# Design review: a minibinder against a DUF3805 protein

The starting design was a 71-residue minibinder against a DUF3805 domain-containing protein from an uncultured Sulfurovum species.

Target sequence: MNKYYLVDNLYTISIAGEWEKAEDERFKIYTSNEEERMIFSASNYEGEGKKPSINEIENVVDDMFAGFDERYESCNDKEVSSSYIYQGFKNGEDYEYYLFTVIDTVDGNHLLVALHLMDGLCDYNGTRKALLVDVMESIRVLS

Starting binder: MRRARYVARVRIRITFPSPSGGTVTITGYMYVEGRSEREARRRVERLRNSPLLKVEIEVAELELKNLSEER

Computed backbone of the complex, before any changes:
Amino acid sequence: MNKYYLVDNLYTISIAGEWEKAEDERFKIYTSNEEERMIFSASNYEGEGKKPSINEIENVVDDMFAGFDERYESCNDKEVSSSYIYQGFKNGEDYEYYLFTVIDTVDGNHLLVALHLMDGLCDYNGTRKALLVDVMESIRVLS
Amino acid sequence: MRRARYVARVRIRITFPSPSGGTVTITGYMYVEGRSEREARRRVERLRNSPLLKVEIEVAELELKNLSEER
Repeated sequence: MNKYYLVDNLYTISIAGEWEKAEDERFKIYTSNEEERMIFSASNYEGEGKKPSINEIENVVDDMFAGFDERYESCNDKEVSSSYIYQGFKNGEDYEYYLFTVIDTVDGNHLLVALHLMDGLCDYNGTRKALLVDVMESIRVLS
Repeated sequence: MRRARYVARVRIRITFPSPSGGTVTITGYMYVEGRSEREARRRVERLRNSPLLKVEIEVAELELKNLSEER
């Protein structure tokens, strides 16, 4: 069953299974019974005279991945759609998965949302990607 | 038993030219992790020194959190 979480009084997300929110509200960290940790970040995304899209930032995401942690190697081809960018990494048995998306707020602003799944289970049959995509699709901006 | 895991909360500003013209700015917080405080700090420094991005890091505080103590 999915549980719903309020994030920064701006949006709700739902996550399948039992996840415990970190006590420190500054950190948007959710920990599962299997010790996976999901982290949310949202950043203001501003462009001059243009509504930003996820495809426009692909090179920025690539640059971030290239400088992120040299010991990690990608464990799948980067996936890019009109809705998100997704890629997984591993270092031995340590798995990290990233999903980036853009959402609009009710005030006409735009947020670049990053979902980071760390200490992740191996992405057998795409289950880790599916989890992150489901969370992304569950995002509802409060009115 | 104890899984030493640290998360750094880092204020960032990333600026880049848009392919369609003008400047795009991303501002907010980024979260980076390490299995030790040293590893978390090293990841932050790699981001600061990225040869690919112009990143301004406002370290008001590396708010390091030992996730093992959340239980």

The binder's second strand ran alongside a target strand, with binder Thr25 and Thr27 making backbone hydrogen bonds to target Glu46 and Asn44. On one side, binder Val7, Arg9, Tyr31, Glu63 and Lys65 gathered around target Phe27. On the other, binder Phe16, Met30, Leu52 and Leu53 lay against the target helix bearing Val60, Asp63 and Met64.

All structures and effects on binding here were predictions, and none was measured. Each round was compared with the parent, the best design up to that point.

## Round 1: position 29

Phenylalanine went in place of binder Tyr29, a second-strand residue that grazed target Ser41 and Ser43. Variant and parent were predicted to bind about equally, so the parent stayed. The new ring made similarly faint contact, suggesting that the hydroxyl had contributed little.

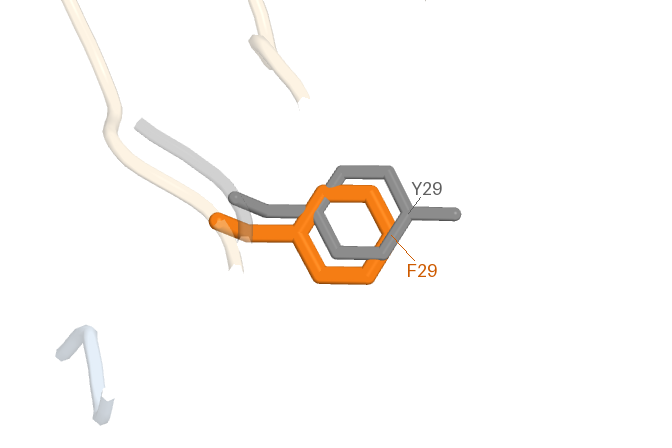
Phenylalanine in place of Tyr29, with no target residue near enough to draw; close-ups show old side chains gray, new ones orange and target residues blue. Throughout, dashed lines are the polar contacts of just the one model drawn; some don't hold up in repeat predictions, and the text doesn't count them.

## Round 2: position 27

Tryptophan was tried in place of binder Thr27, whose backbone paired with target Asn44. The predicted effect on binding was negligible, and threonine remained. Tryptophan kept the pairing, lay against target Asn44 and Glu46, and hydrogen-bonded to the latter. The backbone probably mattered more here than the side chain.

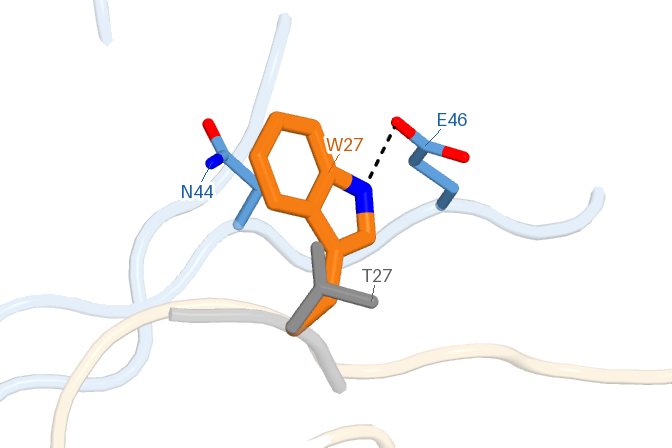
Tryptophan in place of Thr27, with target Asn44 and Glu46.

## Round 3: position 63

Phenylalanine went in place of binder Glu63, which formed a salt bridge with target Arg26 and touched Phe27 from the fourth strand. With this mutation, modelled engagement was impaired, and it was dropped. The variant could not be placed reliably, so lost charge pairing was only a plausible explanation.

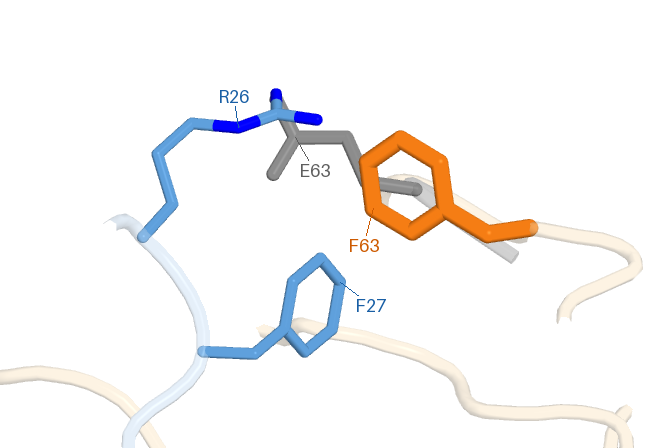
Phenylalanine in place of Glu63, overlaid on the earlier pose, with target Arg26 and Phe27.

## Round 4: position 63

Aspartate was tried in place of the same Glu63, the partner of target Arg26. Computed binding showed no real change, and glutamate stayed. The shorter acid still bridged to Arg26 and touched target Phe27, suggesting that charge counted for more than reach.

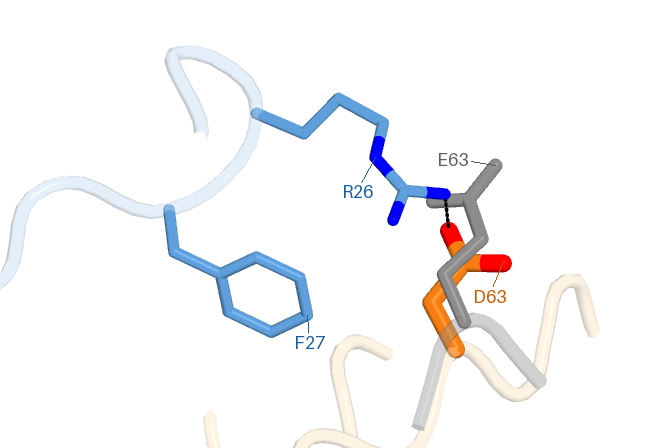
Aspartate in place of Glu63, with target Arg26 and Phe27.

## Round 5: position 67

Isoleucine went in place of binder Leu67, a loop residue resting on target Arg37. The prediction put the variant level with the parent, which was retained. Isoleucine made the same contact, so either branched hydrocarbon apparently served.

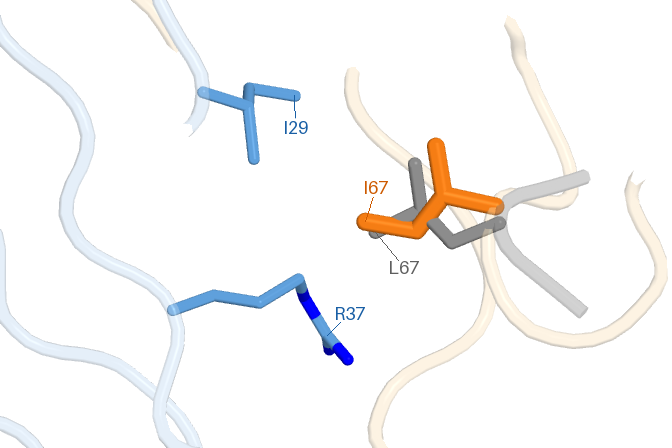
Isoleucine in place of Leu67, with target Ile29 and Arg37.

## Round 6: position 23

Serine was tried in place of binder Thr23, a second-strand residue that brushed target Glu46, Gly47 and Glu48. Predicted affinity was flat, and the parent stood. Serine only skimmed target Glu48 and Gly49, so the missing methyl group had probably buried little.

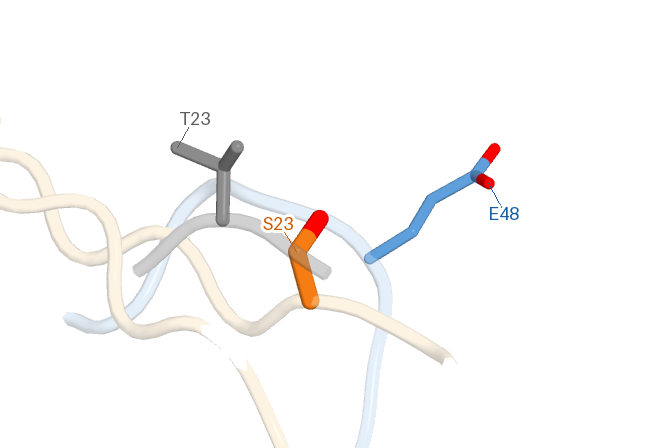
Serine in place of Thr23, with target Glu48.

## Round 7: position 33

Tryptophan went in place of binder Glu33, which lay against target Ile39 and Met118 from the second strand. The variant was predicted to bind far more tightly and became the parent. Trp33 contacted target Glu96, His116 and Met118, with hydrogen bonds modelled to Glu96 and His116. A broad ring with an NH donor probably suited this partly hydrophobic patch better than a carboxylate did.

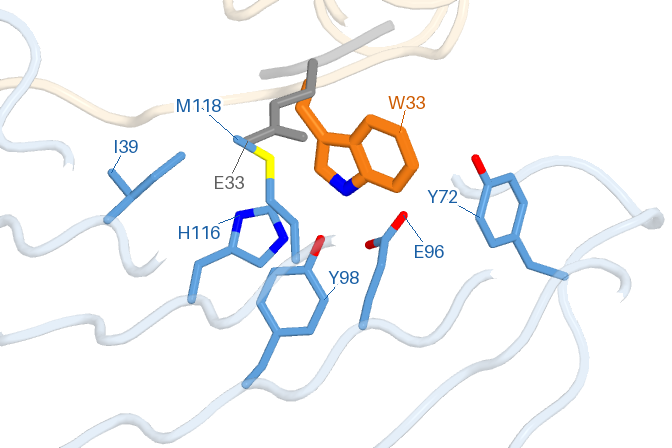
Tryptophan in place of Glu33, with target residues including Ile39, Glu96, His116 and Met118.

## Round 8: position 71

Leucine was tried in place of binder Arg71, the C-terminal residue, which touched target Thr31 in the new parent. The predicted effect was unfavorable, and arginine stayed. Leucine found no stable contact, perhaps because this flexible end needed a longer or more polar side chain.

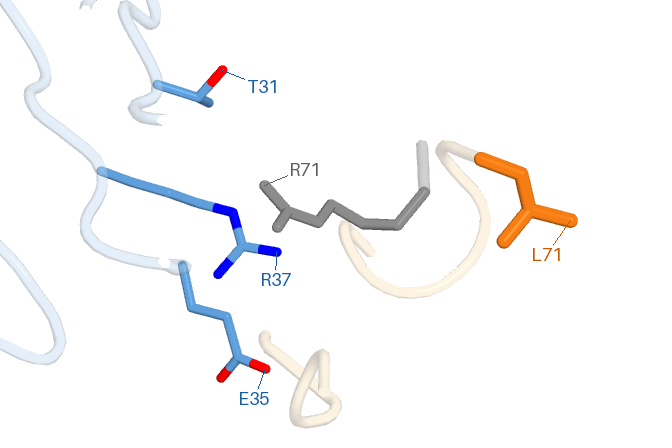
Leucine in place of Arg71, with target Thr31, Glu35 and Arg37.

## Round 9: positions 9 and 54

This round put aspartate in place of binder Arg9 and glutamine in place of binder Lys54. Arg9, on the first strand, touched target Arg26 and Phe27 and hydrogen-bonded to the Arg26 backbone. Lys54, in a loop, lay against target Asn59, Asp62 and Asp63, forming a salt bridge with Asp62.

With both mutations, modelled engagement was severely impaired, and the pair was discarded. No dependable pose emerged. Aspartate could not donate arginine's side-chain hydrogen bonds and glutamine could not form a salt bridge, but neither could be blamed individually.

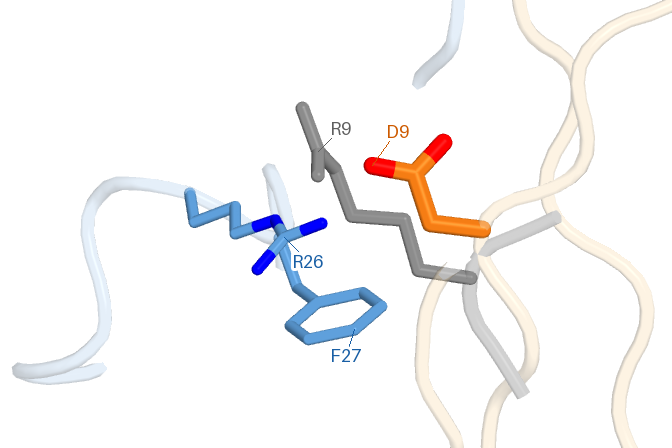
Aspartate in place of Arg9, with target Arg26 and Phe27.

## Round 10: position 30

Tyrosine went in place of binder Met30, which rested on target Met64 from the second strand. Computed binding increased, and the mutation was carried forward alongside Trp33. Tyr30 kept the Met64 contact and also reached target His116, packing against it and forming a hydrogen bond. The likely advantage was a polar partner gained without giving up hydrophobic contact.

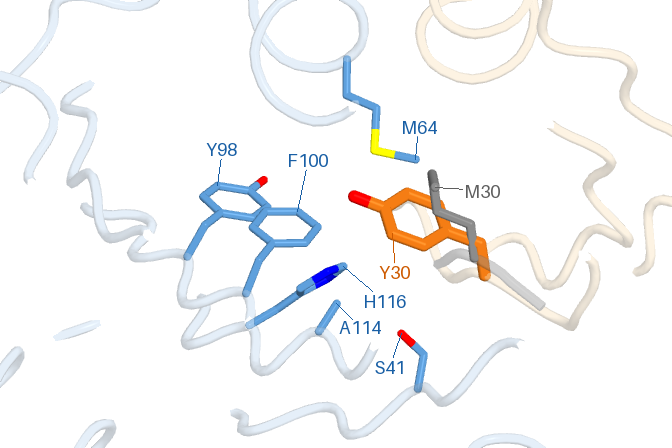
Tyrosine in place of Met30, with target residues including Met64, Tyr98, Phe100 and His116.

## Round 11: positions 28 and 63

This round put threonine in place of binder Gly28 and methionine in place of binder Glu63. Gly28, in the second strand, made glancing contact with target Ala42 and Ser43, while Glu63 still bridged to target Arg26.

The prediction placed the variant far below the parent, which stayed. Thr28 hydrogen-bonded to target Ser43, and Met63 touched target Arg26 and Phe27 without the salt bridge. Losing the acid fitted rounds 3 and 4 as an explanation, but crowding by threonine could also have contributed.

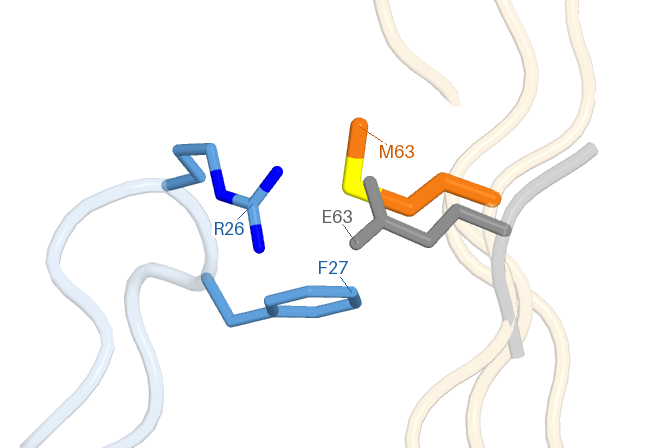
Methionine in place of Glu63, with target Arg26 and Phe27.

## Round 12: position 7

Tryptophan was tried in place of binder Val7, which sat against target Phe27 and Ile29 from the first strand. Predicted affinity fell sharply, and valine remained. Tryptophan kept those contacts and spread onto target Arg37, Ile39 and Met118. The added contacts did not explain the loss, though the ring may have been too bulky for this space.

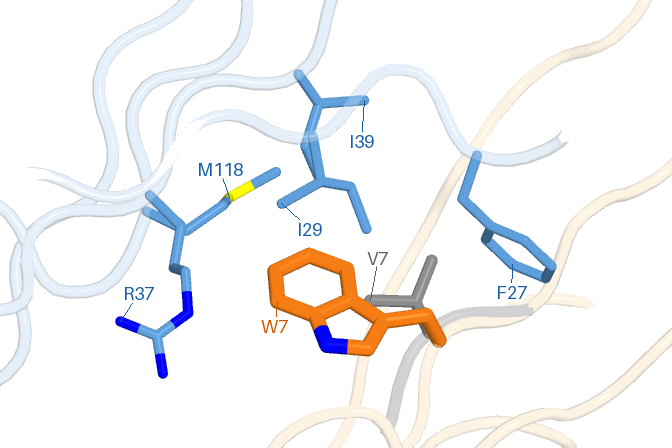
Tryptophan in place of Val7, with target Phe27, Ile29, Arg37, Ile39 and Met118.

## Round 13: position 50

Asparagine went in place of binder Ser50, a loop residue in faint contact with target Asp63. Variant and parent were predicted to bind about the same, so the parent stayed. Asn50 merely brushed target Ala66, apparently trading one marginal contact for another.

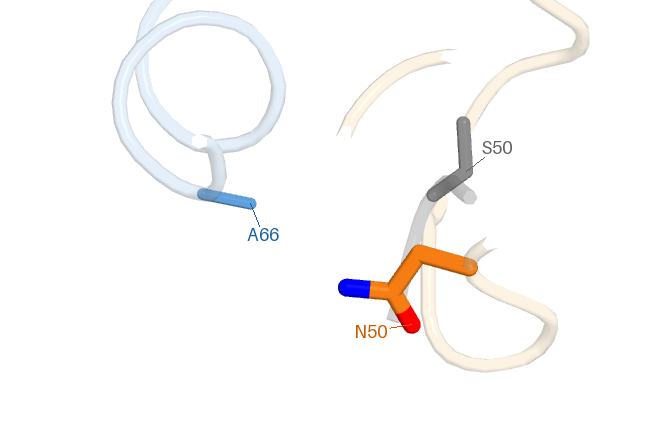
Asparagine in place of Ser50, with target Ala66 and the old binder overlaid on the new pose.

## Round 14: position 20

Histidine was tried in place of binder Ser20, which hydrogen-bonded to target Glu48 and Lys50 from a loop. The predicted effect was essentially nil, and serine was kept. Histidine leaned on target Lys50 and hydrogen-bonded to Glu56, which may have offset the bonds it gave up.

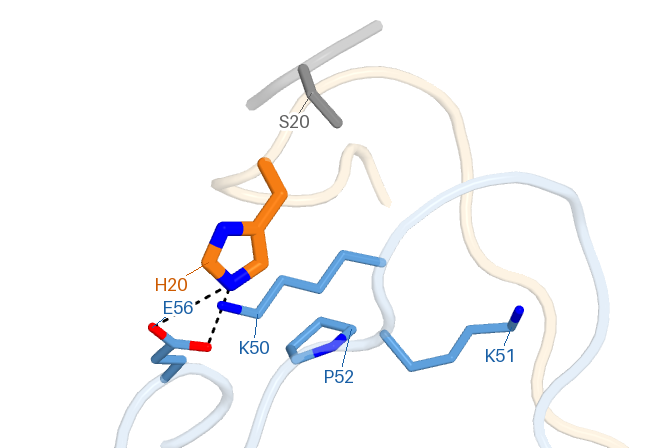
Histidine in place of Ser20, with target Lys50, Lys51, Pro52 and Glu56 and the old binder overlaid on the new pose.

## Round 15: position 67

Asparagine went in place of binder Leu67, which by then touched target Ile29 as well as Arg37. With this mutation, modelled engagement was greatly impaired, and it was dropped. Asn67 held no lasting contact, and binder Arg9 lost its hydrogen bond to the target Arg26 backbone. Since isoleucine had been tolerated, the position probably needed a hydrophobic side chain.

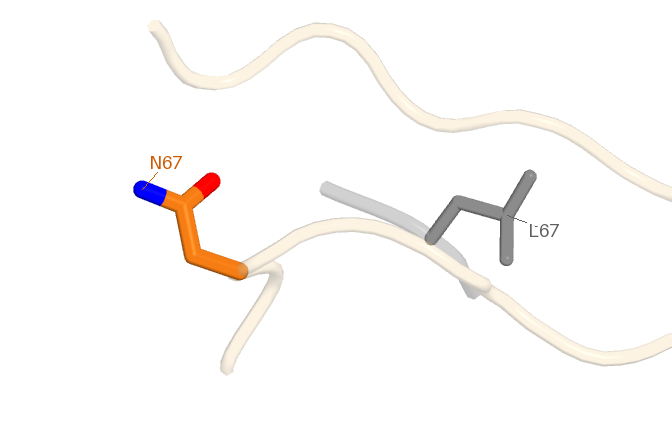
Asparagine in place of Leu67, with the old binder overlaid on the new pose and no target residue near enough to draw.

## Round 16: position 52

Isoleucine was tried in place of binder Leu52, a loop residue that lay on target Asp62 and Ala66 and made a backbone hydrogen bond with Asp63. Computed binding decreased, so leucine stayed. Ile52 only grazed target Asp63, and binder Lys54 lost its salt bridge with target Asp62. Branching closer to the backbone may have unseated the loop.

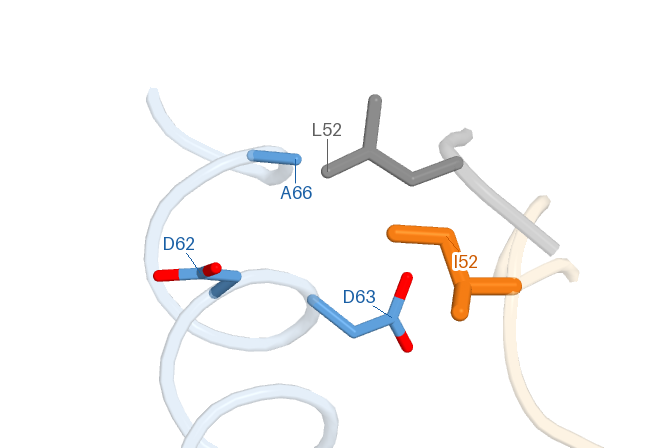
Isoleucine in place of Leu52, with target Asp62, Asp63 and Ala66.

## Round 17: positions 50 and 53

This round put asparagine in place of binder Ser50 and glutamine in place of binder Leu53. Both loop residues had only slight contact with target Asp63 in the parent.

The prediction placed the variant above the parent, and both mutations were kept. Asn50 settled against target Asp63 and Ala66, while Gln53 remained at the fringe of Asp63. Asparagine alone had been neutral in round 13, so glutamine seemed to matter, either by itself or in combination. Its own contacts did not explain the gain.

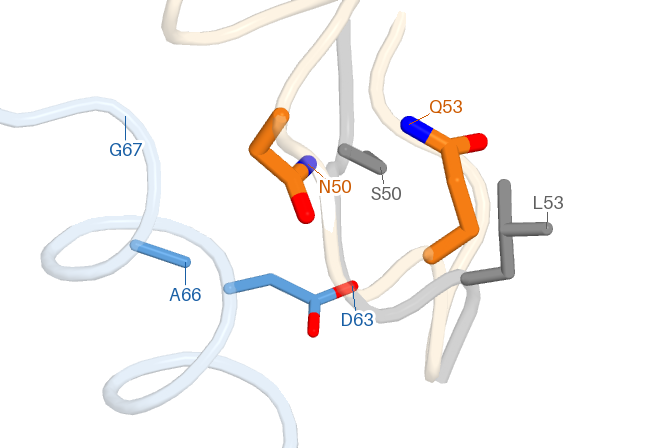
Asparagine in place of Ser50 and glutamine in place of Leu53, with target Asp63, Ala66 and Gly67.

## What the target wants from a binder

The best design overall came from round 17 and carried Tyr30, Trp33, Asn50 and Gln53. It had a confidently modelled interface and was predicted to bind far better than the starting design.

Final binder: MRRARYVARVRIRITFPSPSGGTVTITGYYYVWGRSEREARRRVERLRNNPLQKVEIEVAELELKNLSEER

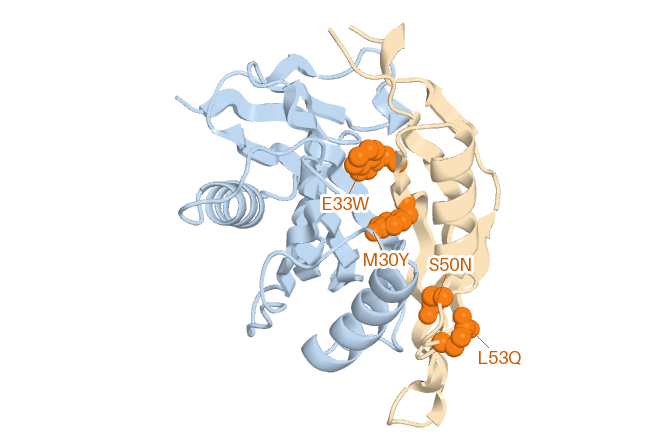
The final complex, with the target pale blue, the binder pale orange and side chains that differ from the start as orange spheres.

The predictions favored a strand paired with target Asn44 and Glu46, followed by aromatic residues able to hydrogen-bond. Tryptophan at binder position 33, against target Glu96 and Met118, gave the largest gain. Tyrosine at position 30 added to it by spanning target Met64 and His116.

Around target Arg26 and Phe27, they favored a compact hydrophobic residue at binder position 7 and an acid at 63. Nearby, position 67 suited a branched hydrocarbon against target Arg37. Along the target helix bearing Asp63, they favored leucine at binder position 52, with Asn50 and Gln53 as a pair. Binder Arg9 and Lys54 looked worth keeping, though they were only changed together.

The mutations to avoid, on these predictions, were tryptophan at binder position 7, isoleucine at 52, loss of the acid at 63, asparagine at 67 and leucine at 71. Binder positions 20, 23, 27 and 29 tolerated the substitutions tried, without benefit. Extra contact alone was a poor guide, since tryptophan added contacts at positions 7, 27 and 33 but improved predicted binding only at 33.